# Substitutions in a minibinder against RuvC

The target is the Holliday junction nuclease RuvC from a Bacteroidota bacterium.

Target sequence: MGGALMVMGLDLGSQEVGLAVVESLEGRFVLRVCLGYRLGRTSMPERLEKLHRWLSAQLQAWPAALVAIEEPFVGKNARSALALGTVKGLVWGMLLGLGRPAPLLLAPAQVKKAITGQAHAPKEQVAAMLIHYLRETPPLPDNTHATDAVAIALAATFLQNSPIKRTLTSRAER

Starting minibinder: SDELLDALLAVGLAYNVYVYVRLRRNARGDEEAEAQARNYGEALAELLDEFARDKEERKRRRR

A model of the two together, with the target as the first chain:
């Protein structure tokens, strides 16, 4: 067990979900799990039922982990925005039912800035920098959802444990 | 259970309705924003119908 903080990062795609668990102890970061889970091309309700079942098992496997989600971008594609909003509600409700903390919500710019120092860094730069933070990590999978989940988990870990988190939280709360 | 799943999905769908209401309120007289809000509302109605049909199908399969 040992870690002071454990964070599960979720990258919620329409047909696949990325999941990563990062454990931190005294400034060291260990990737405990990094995987993608294919939901398929069925109807959205069927994909969400499959996600609910799978995510329930993952939450039980990692009961001490705080959950982090990247904030959905509300763009031109209304269907995608609706799907992400539905999933966000699903995840929030699952955590509430388990008596666990609400998910940490990160903007895409927050993730990029936490990993690279630059809010508008290209995704390739974010992915390339992940290995520099992690200890005892096998090669990251060739799966963008899984590596995005690692980035989310790491960013949430950095923000949760840093003096910068305390400053930004105070400013946001005003 | 199916009842828990239905409740969780309802929370997510209710969030989408809240977003739609906010989009309509903020569009006020901006034709591009009003068109975007109508598109969102149409997509939301289709999604709600899809989930309603799925819920009925799940009930039939279990009983």
């Amino acid at each position: 067990m040992g870690g002071a903080l454990m964070v599960m990062g979720l990258d919620l795609g329409s047909q696949e979900v990325g999941l990563a668990v990062v454990e931190s102890l005294e400034g060291r970061f260990v990737l405990r799990v990094c995987l993608g889970y294919r939901l398929g091309r069925t109807s959205m309700p069927e994909r969400l039922e499959k996600l609910h079942r799978w995510l329930s098992a993952q939450l039980q496997a990692w009961p001490a982990a705080l959950v982090a989600i990247e904030e959905p971008f509300v763009g031109k594609n209304a269907r995608s925005a609706l799907a992400l909003g539905t999933v966000k509600g699903l995840v929030w409700g699952m955590l509430l039912g388990l008596g666990r903390p609400a998910p940490l919500l990160l903007a895409p710019a927050q993730v990029k800035k936490a990993i690279t120092g630059q809010a508008h860094a290209p995704k390739e730069q974010v992915a390339a920098m992940l290995i520099h933070y992690l200890r005892e990590t096998p090669p990251l999978p060739d799966n963008t959802h899984a590596t995005d989940a690692v980035a989310i988990a790491l960013a949430a870990t950095f923000l949760q444990n840093s003096p910068i988190k305390r400053t930004l939280t105070s400013r946001a709360e005003r | 259970s199916d009842e828990l799943l239905d409740a969780l999905l309802a929370v997510g769908l209710a969030y989408n309705v809240y977003v739609y209401v906010r989009l309509r309120r903020n569009a006020r007289g901006d034709e591009e924003a009003e068109a975007q809000a109508r598109n969102y509302g149409e997509a939301l109605a289709e999604l709600l119908d899809e989930f309603a049909r799925d819920k009925e199908e799940r009930k039939r399969r279990r009983r």

All structures and outcomes here are computed rather than measured, with each effect judged by comparing predicted interfaces.

## The second helix and its neighbors

Variant 1 makes the binder substitutions E46→A and F51→H, and computed binding stays level. Binder position 46 has no stable partner before or after. F51 lies against target M44, P45 and L48, a nonpolar patch that the more polar histidine fails to hold. The contacts do not explain why this loss is tolerated. The starting design remains the reference, the design on which each variant is built and against which it is judged.

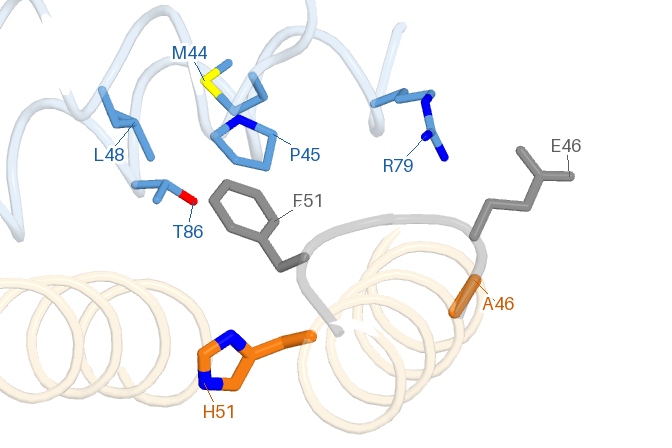
Binder F51→H and E46→A, with old side chains in gray, new ones in orange, and target M44, P45, L48, R79 and T86 in blue. Each close-up shows one of several predicted models, with close polar atoms joined by dashes; the text follows the consensus of the predictions, so the two can differ.

Variant 2, with L44→Q and R61→L, is a poorer predicted binder, and its position on the target is uncertain. In the reference, binder L44 meets target L82, while R61 has no regular partner. Putting a polar amide into a leucine pairing may be the cost, though neither substitution is tested alone.

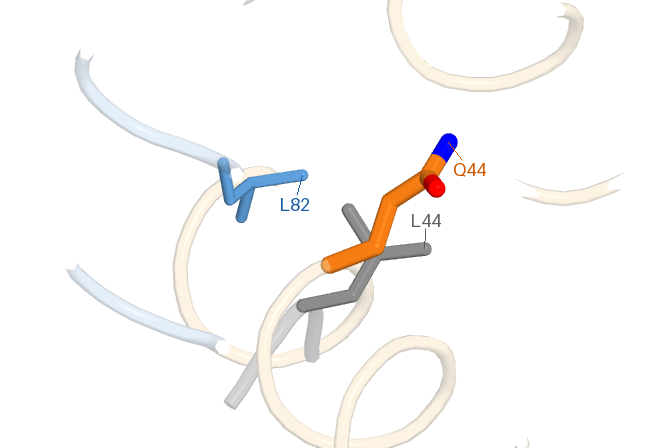
Binder L44→Q beside target L82.

Variant 3 combines L5→P with L47→A and leaves computed binding about the same. The proline keeps the contact of L5 with target H52 but not with target E49. The alanine gives up target M44 and only grazes target R79 and L82. New contacts, including a backbone hydrogen bond from binder D2 to target R53, may compensate.

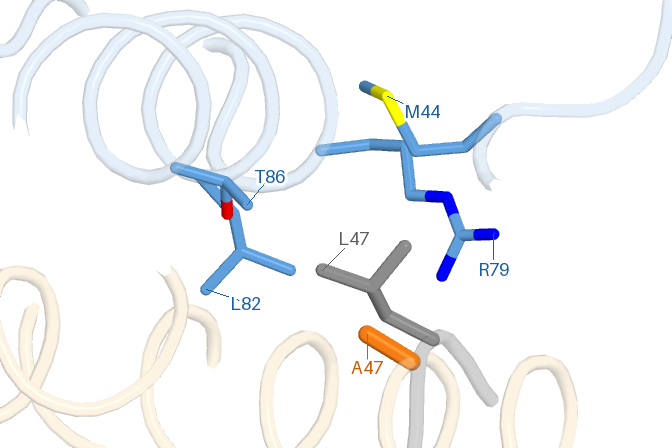
Binder L47→A with target M44, R79, L82 and T86.

With E46→K and L47→I, variant 4 sends computed binding down. No reliable pose emerges, so it is unknown whether isoleucine keeps the leucine's contact with target M44. The new lysine could be repelled by nearby target R79, but the effects cannot be separated.

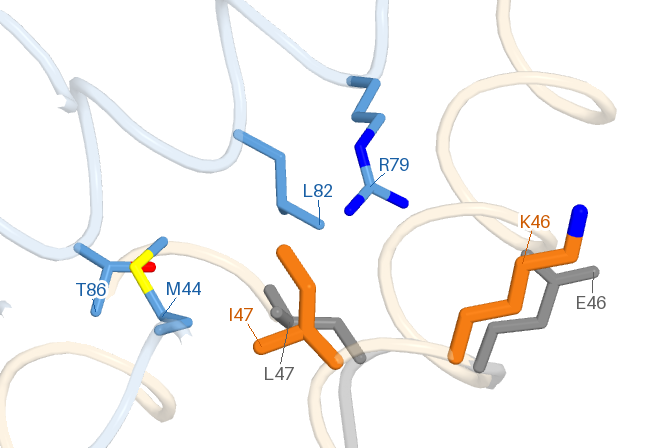
Binder L47→I and E46→K near target M44, R79, L82 and T86.

Variant 5 carries E46→Y alone and is a poorer predicted binder, with no well-defined placement. Binder E46 has no lasting contact to lose, and alanine is tolerated there in variant 1. The aromatic ring may therefore be hard to accommodate, although the contacts offer no direct explanation.

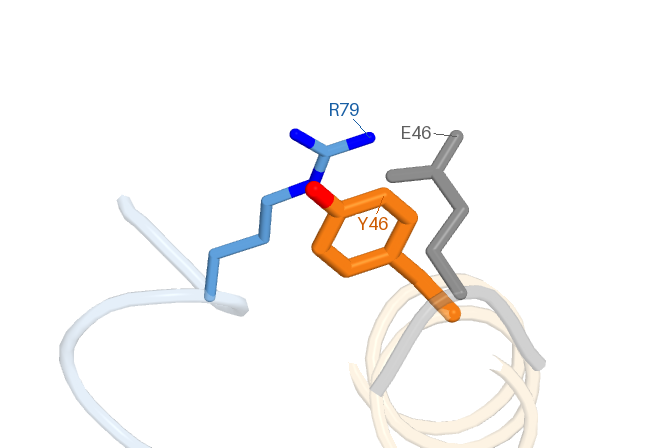
Binder E46→Y beside target R79.

Variant 6 pairs L9→G with L47→Q, and computed binding is essentially unchanged. Glycine loses most of the contact that L9 makes with target L48. Glutamine trades packing against target M44 for a hydrogen bond to target T86, showing that a polar partner is within reach of binder position 47. Gains and losses may cancel.

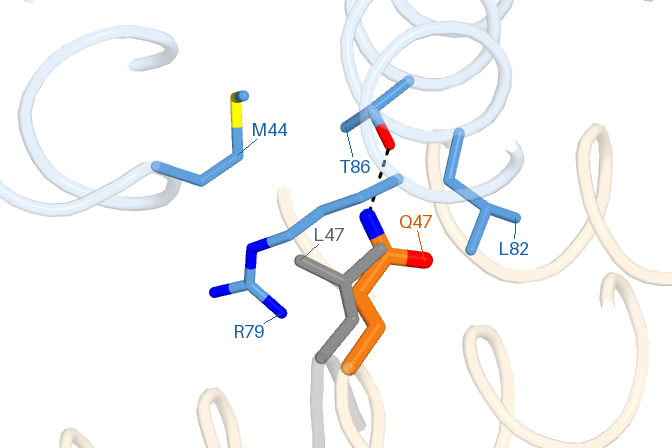
Binder L47→Q among target M44, R79, L82 and T86.

Variant 7, with Y40→M and D54→V, is neither a better nor a poorer predicted binder. Methionine covers target A78 and L82 as tyrosine does, and valine takes over the aspartate's contact with target P45. Both sites appear to accept other side chains that preserve the packing.

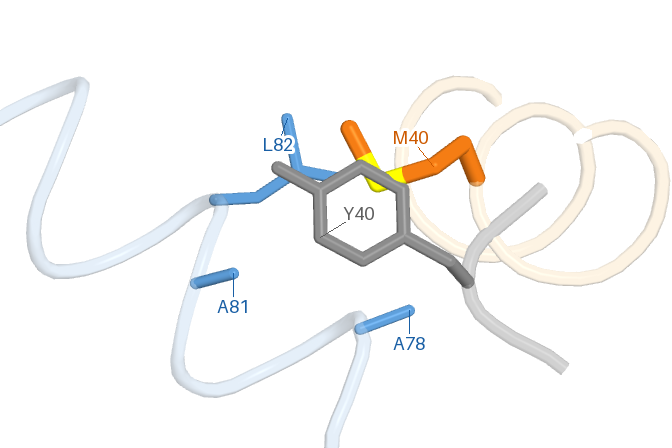
Binder Y40→M with target A78, A81 and L82.

In variant 8, L44→G and D54→Q bring computed binding down, and the complex cannot be modelled with confidence. Glycine removes the side chain that meets target L82 and tends to loosen helices, while glutamine alters the residue facing target P45. As in variant 2, the loss of binder L44 is a plausible but unproven cause.

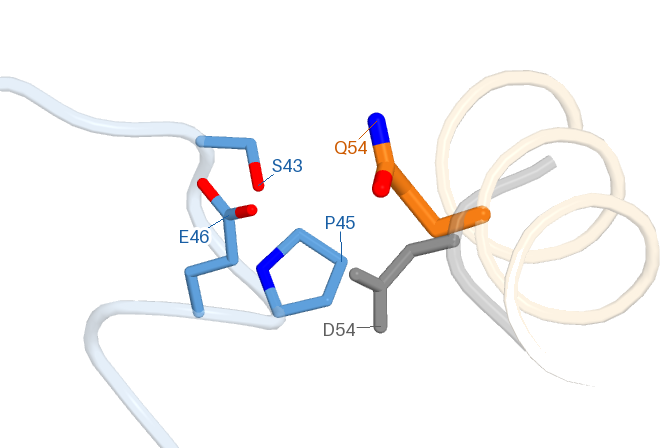
Binder D54→Q near target S43, P45 and E46.

## The contact faces of both helices

Variant 9 introduces L8→K and E50→R and is a poorer predicted binder, lacking a dependable pose. In the reference, binder L8 nestles among target H52, L90, G93 and M94, a largely nonpolar site ill suited to lysine. Binder E50 forms a salt bridge with target R79 and a hydrogen bond to the backbone of target M44, and arginine reverses its charge. Either substitution could account for the result.

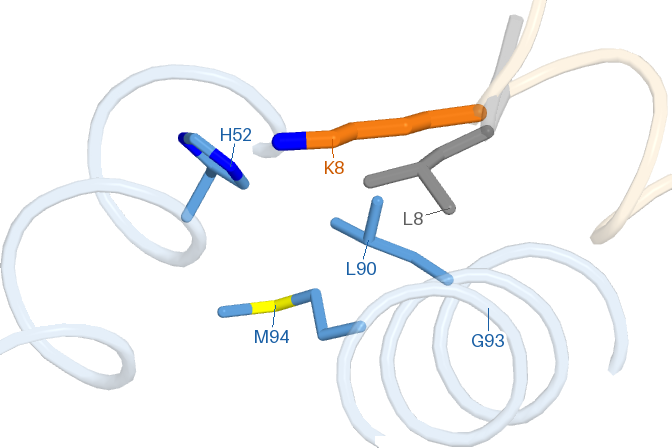
Binder L8→K with target H52, L90, G93 and M94.

Variant 10 makes N16→M and Y40→V, and computed binding goes down, leaving the binder's placement unsettled. Methionine cannot reproduce the hydrogen bonds from N16 to target T86 and the backbone of target L82. Valine, shorter than the tyrosine or methionine accepted at position 40, may fall short of target A78 and L82.

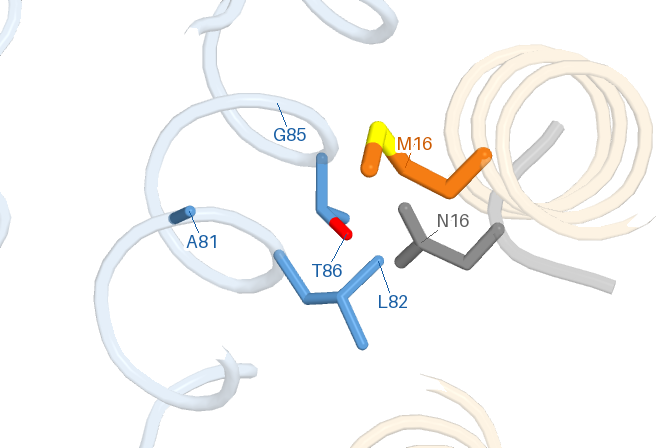
Binder N16→M beside target A81, L82, G85 and T86.

Carrying G12→P and F51→W, variant 11 is a poorer predicted binder with no convincing docked arrangement. Binder G12 skims target G85, T86 and G89, where proline would add bulk and could bend the first helix. Tryptophan may also be too large for the phenylalanine's place against target M44, P45 and L48.

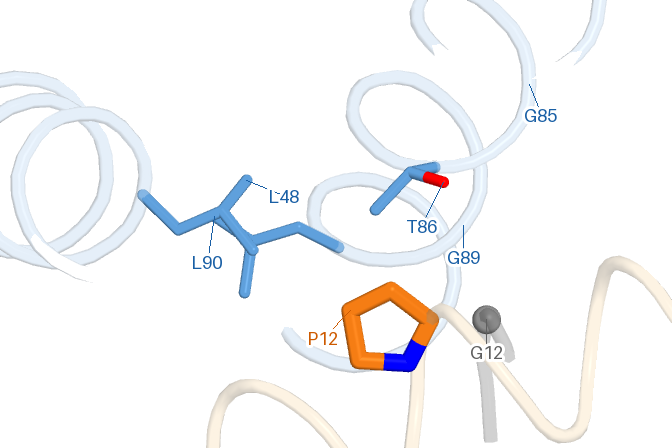
Binder G12→P with target L48, G85, T86, G89 and L90.

Variant 12 joins N39→P to E50→D, and computed binding falls. Again the pose is uncertain. Binder N39 only brushes target K76 and A78, but proline there could disrupt the second helix. Aspartate keeps the charge of E50 on a shorter side chain, which may not reach target R79. The reference is still the starting design.

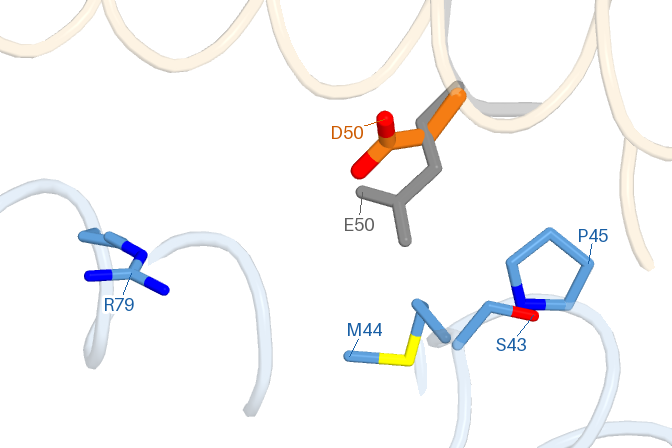
Binder E50→D near target S43, M44, P45 and R79.

## The acidic patch at target E46 and E49

Variant 13 has the single substitution R58→Y and is a far better predicted binder. The arginine makes only glancing contact with target E49, despite their opposite charges. Tyrosine lies against target P45, E46 and E49 and forms a hydrogen bond to the last of these. Its advantage probably comes from combining a flat packing surface with a well-placed hydroxyl. Contacts shift along the first helix too, with binder L4 now meeting target H52 and binder L5 meeting target P45. This variant becomes the reference.

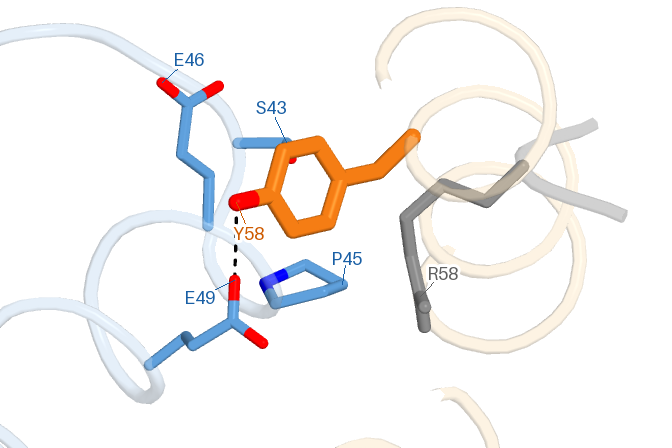
Binder R58→Y with target S43, P45, E46 and E49, the old binder superimposed on the new pose.

## Around the target helix bearing L82 and T86

Variant 14 adds N16→P and L47→Y, and computed binding goes up. Proline gives up the asparagine's hydrogen bonds and rests against target G85 and T86. Binder L47 touches target L82 in the current reference. Tyrosine keeps that contact, extends to target A83 and forms a hydrogen bond to target T86, perhaps replacing the one lost from N16. Proline usually strains a helix, and its own contribution here is unknown. Both substitutions pass into the reference.

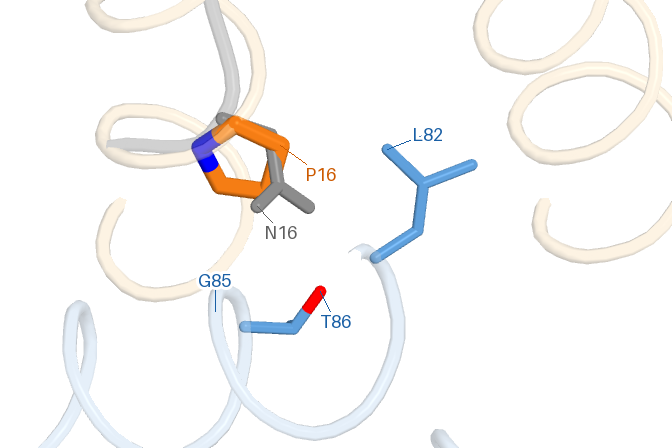
Binder N16→P beside target L82, G85 and T86.

Variant 15, with L9→A and V11→A, is a better predicted binder. Binder L9 contacts target P45 and L48, whereas A9 scarcely reaches the latter. Position 11 switches from target G93 to target L90, and binder L4, L5 and L8 regain contacts with target H52, P45 and E49, respectively. Smaller side chains may let the first helix settle more favorably, and alanine is also a good helix former. The pair is carried forward.

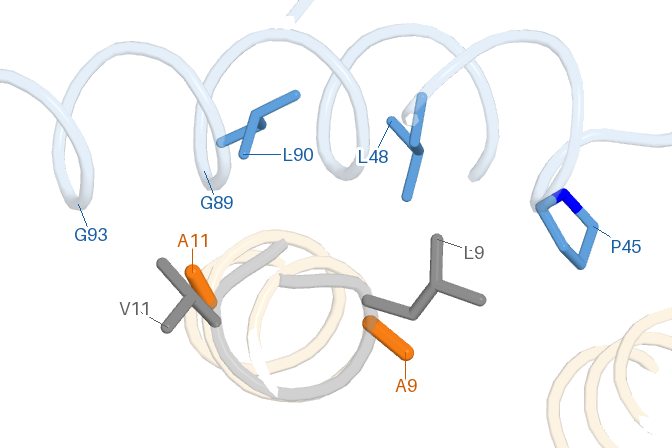
Binder V11→A and L9→A with target P45, L48, G89, L90 and G93.

Variant 16 makes G12→N and K55→W, and computed binding drops sharply. Tryptophan retains the lysine's contact with target P45. Asparagine presses against target L48, where glycine lies lightly along target G85, T86, G89 and L90. The contacts just regained by binder L4, L5 and L8 disappear, and others form at target E71 and V74. This suggests that a side chain at position 12 displaces the binder, although the tryptophan may share responsibility. Neither substitution is kept.

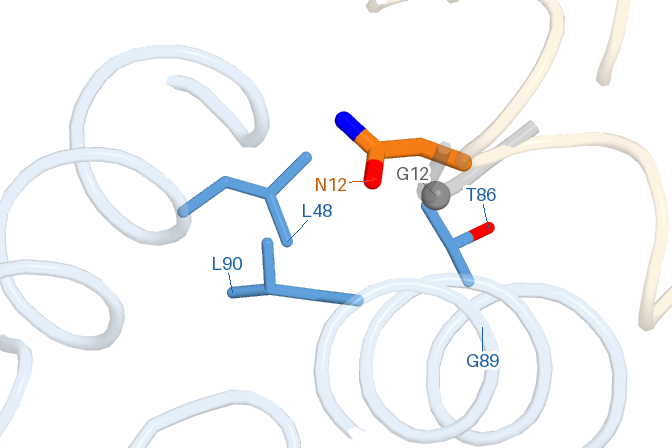
Binder G12→N among target L48, T86, G89 and L90.

With A43→L and Y58→R, variant 17 is a far poorer predicted binder. Leucine makes fuller contact with target A78 than alanine does, but arginine loses the tyrosine's hold on target E46 and E49. Binder Y47 also loses target A83 and its hydrogen bond to target T86. Since variant 13 isolates the opposite change at position 58, removing that tyrosine is the likely main cause.

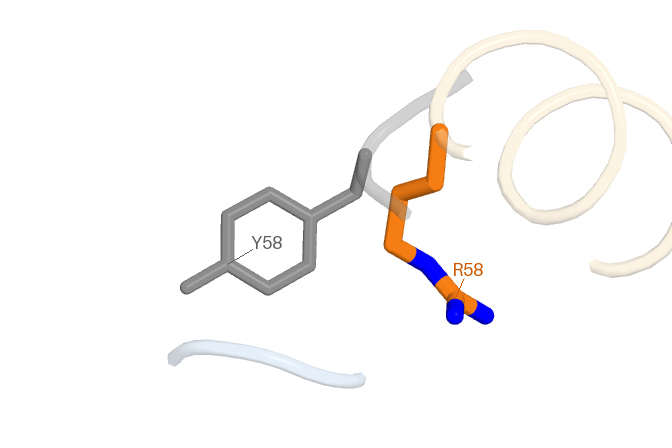
Binder Y58→R, with the old binder superimposed on the new pose.

## The whole interface

The best design is variant 15, a far better predicted binder than the start. It carries L9→A, V11→A, N16→P, L47→Y and R58→Y.

Final sequence: SDELLDALAAAGLAYPVYVYVRLRRNARGDEEAEAQARNYGEALAEYLDEFARDKEEYKRRRR

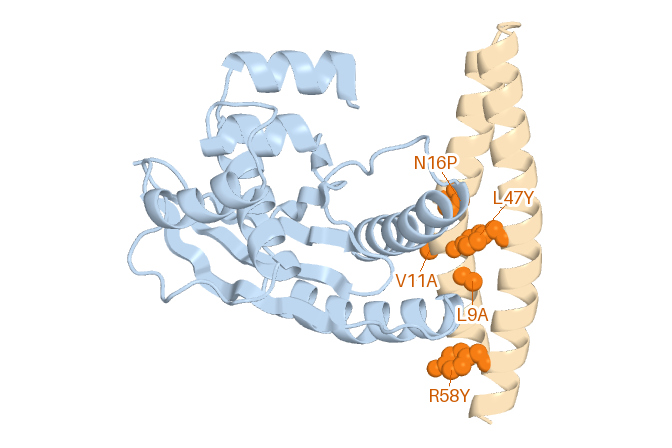
The final complex, with the target in pale blue, the binder in pale orange, and side chains that differ from the start as orange spheres.

The predictions most clearly favor tyrosine at binder position 58, where it combines packing and hydrogen bonding at the target's acidic patch. Beside it, binder R61 and R62 form salt bridges with target E46 and E49, respectively. Tyrosine at position 47, reaching target T86, is favored together with P16, as is the pair of alanines at positions 9 and 11.

The modelled interface also rests on nonpolar side chains: binder L8 against target H52 and L90, and binder L44 against target L82. Binder E50 supplies a long acidic partner for target R79, and binder Y15 forms a hydrogen bond to target K88. Binder Y40, F51 and D54 add packing but tolerate some replacements.

The predictions argue against arginine at binder position 58 and tyrosine at 46. With less certainty, because the evidence comes from paired substitutions, they also disfavor replacing binder G12 with larger residues, placing a charge at position 8, removing the leucine at 44, and shortening E50 or reversing its charge.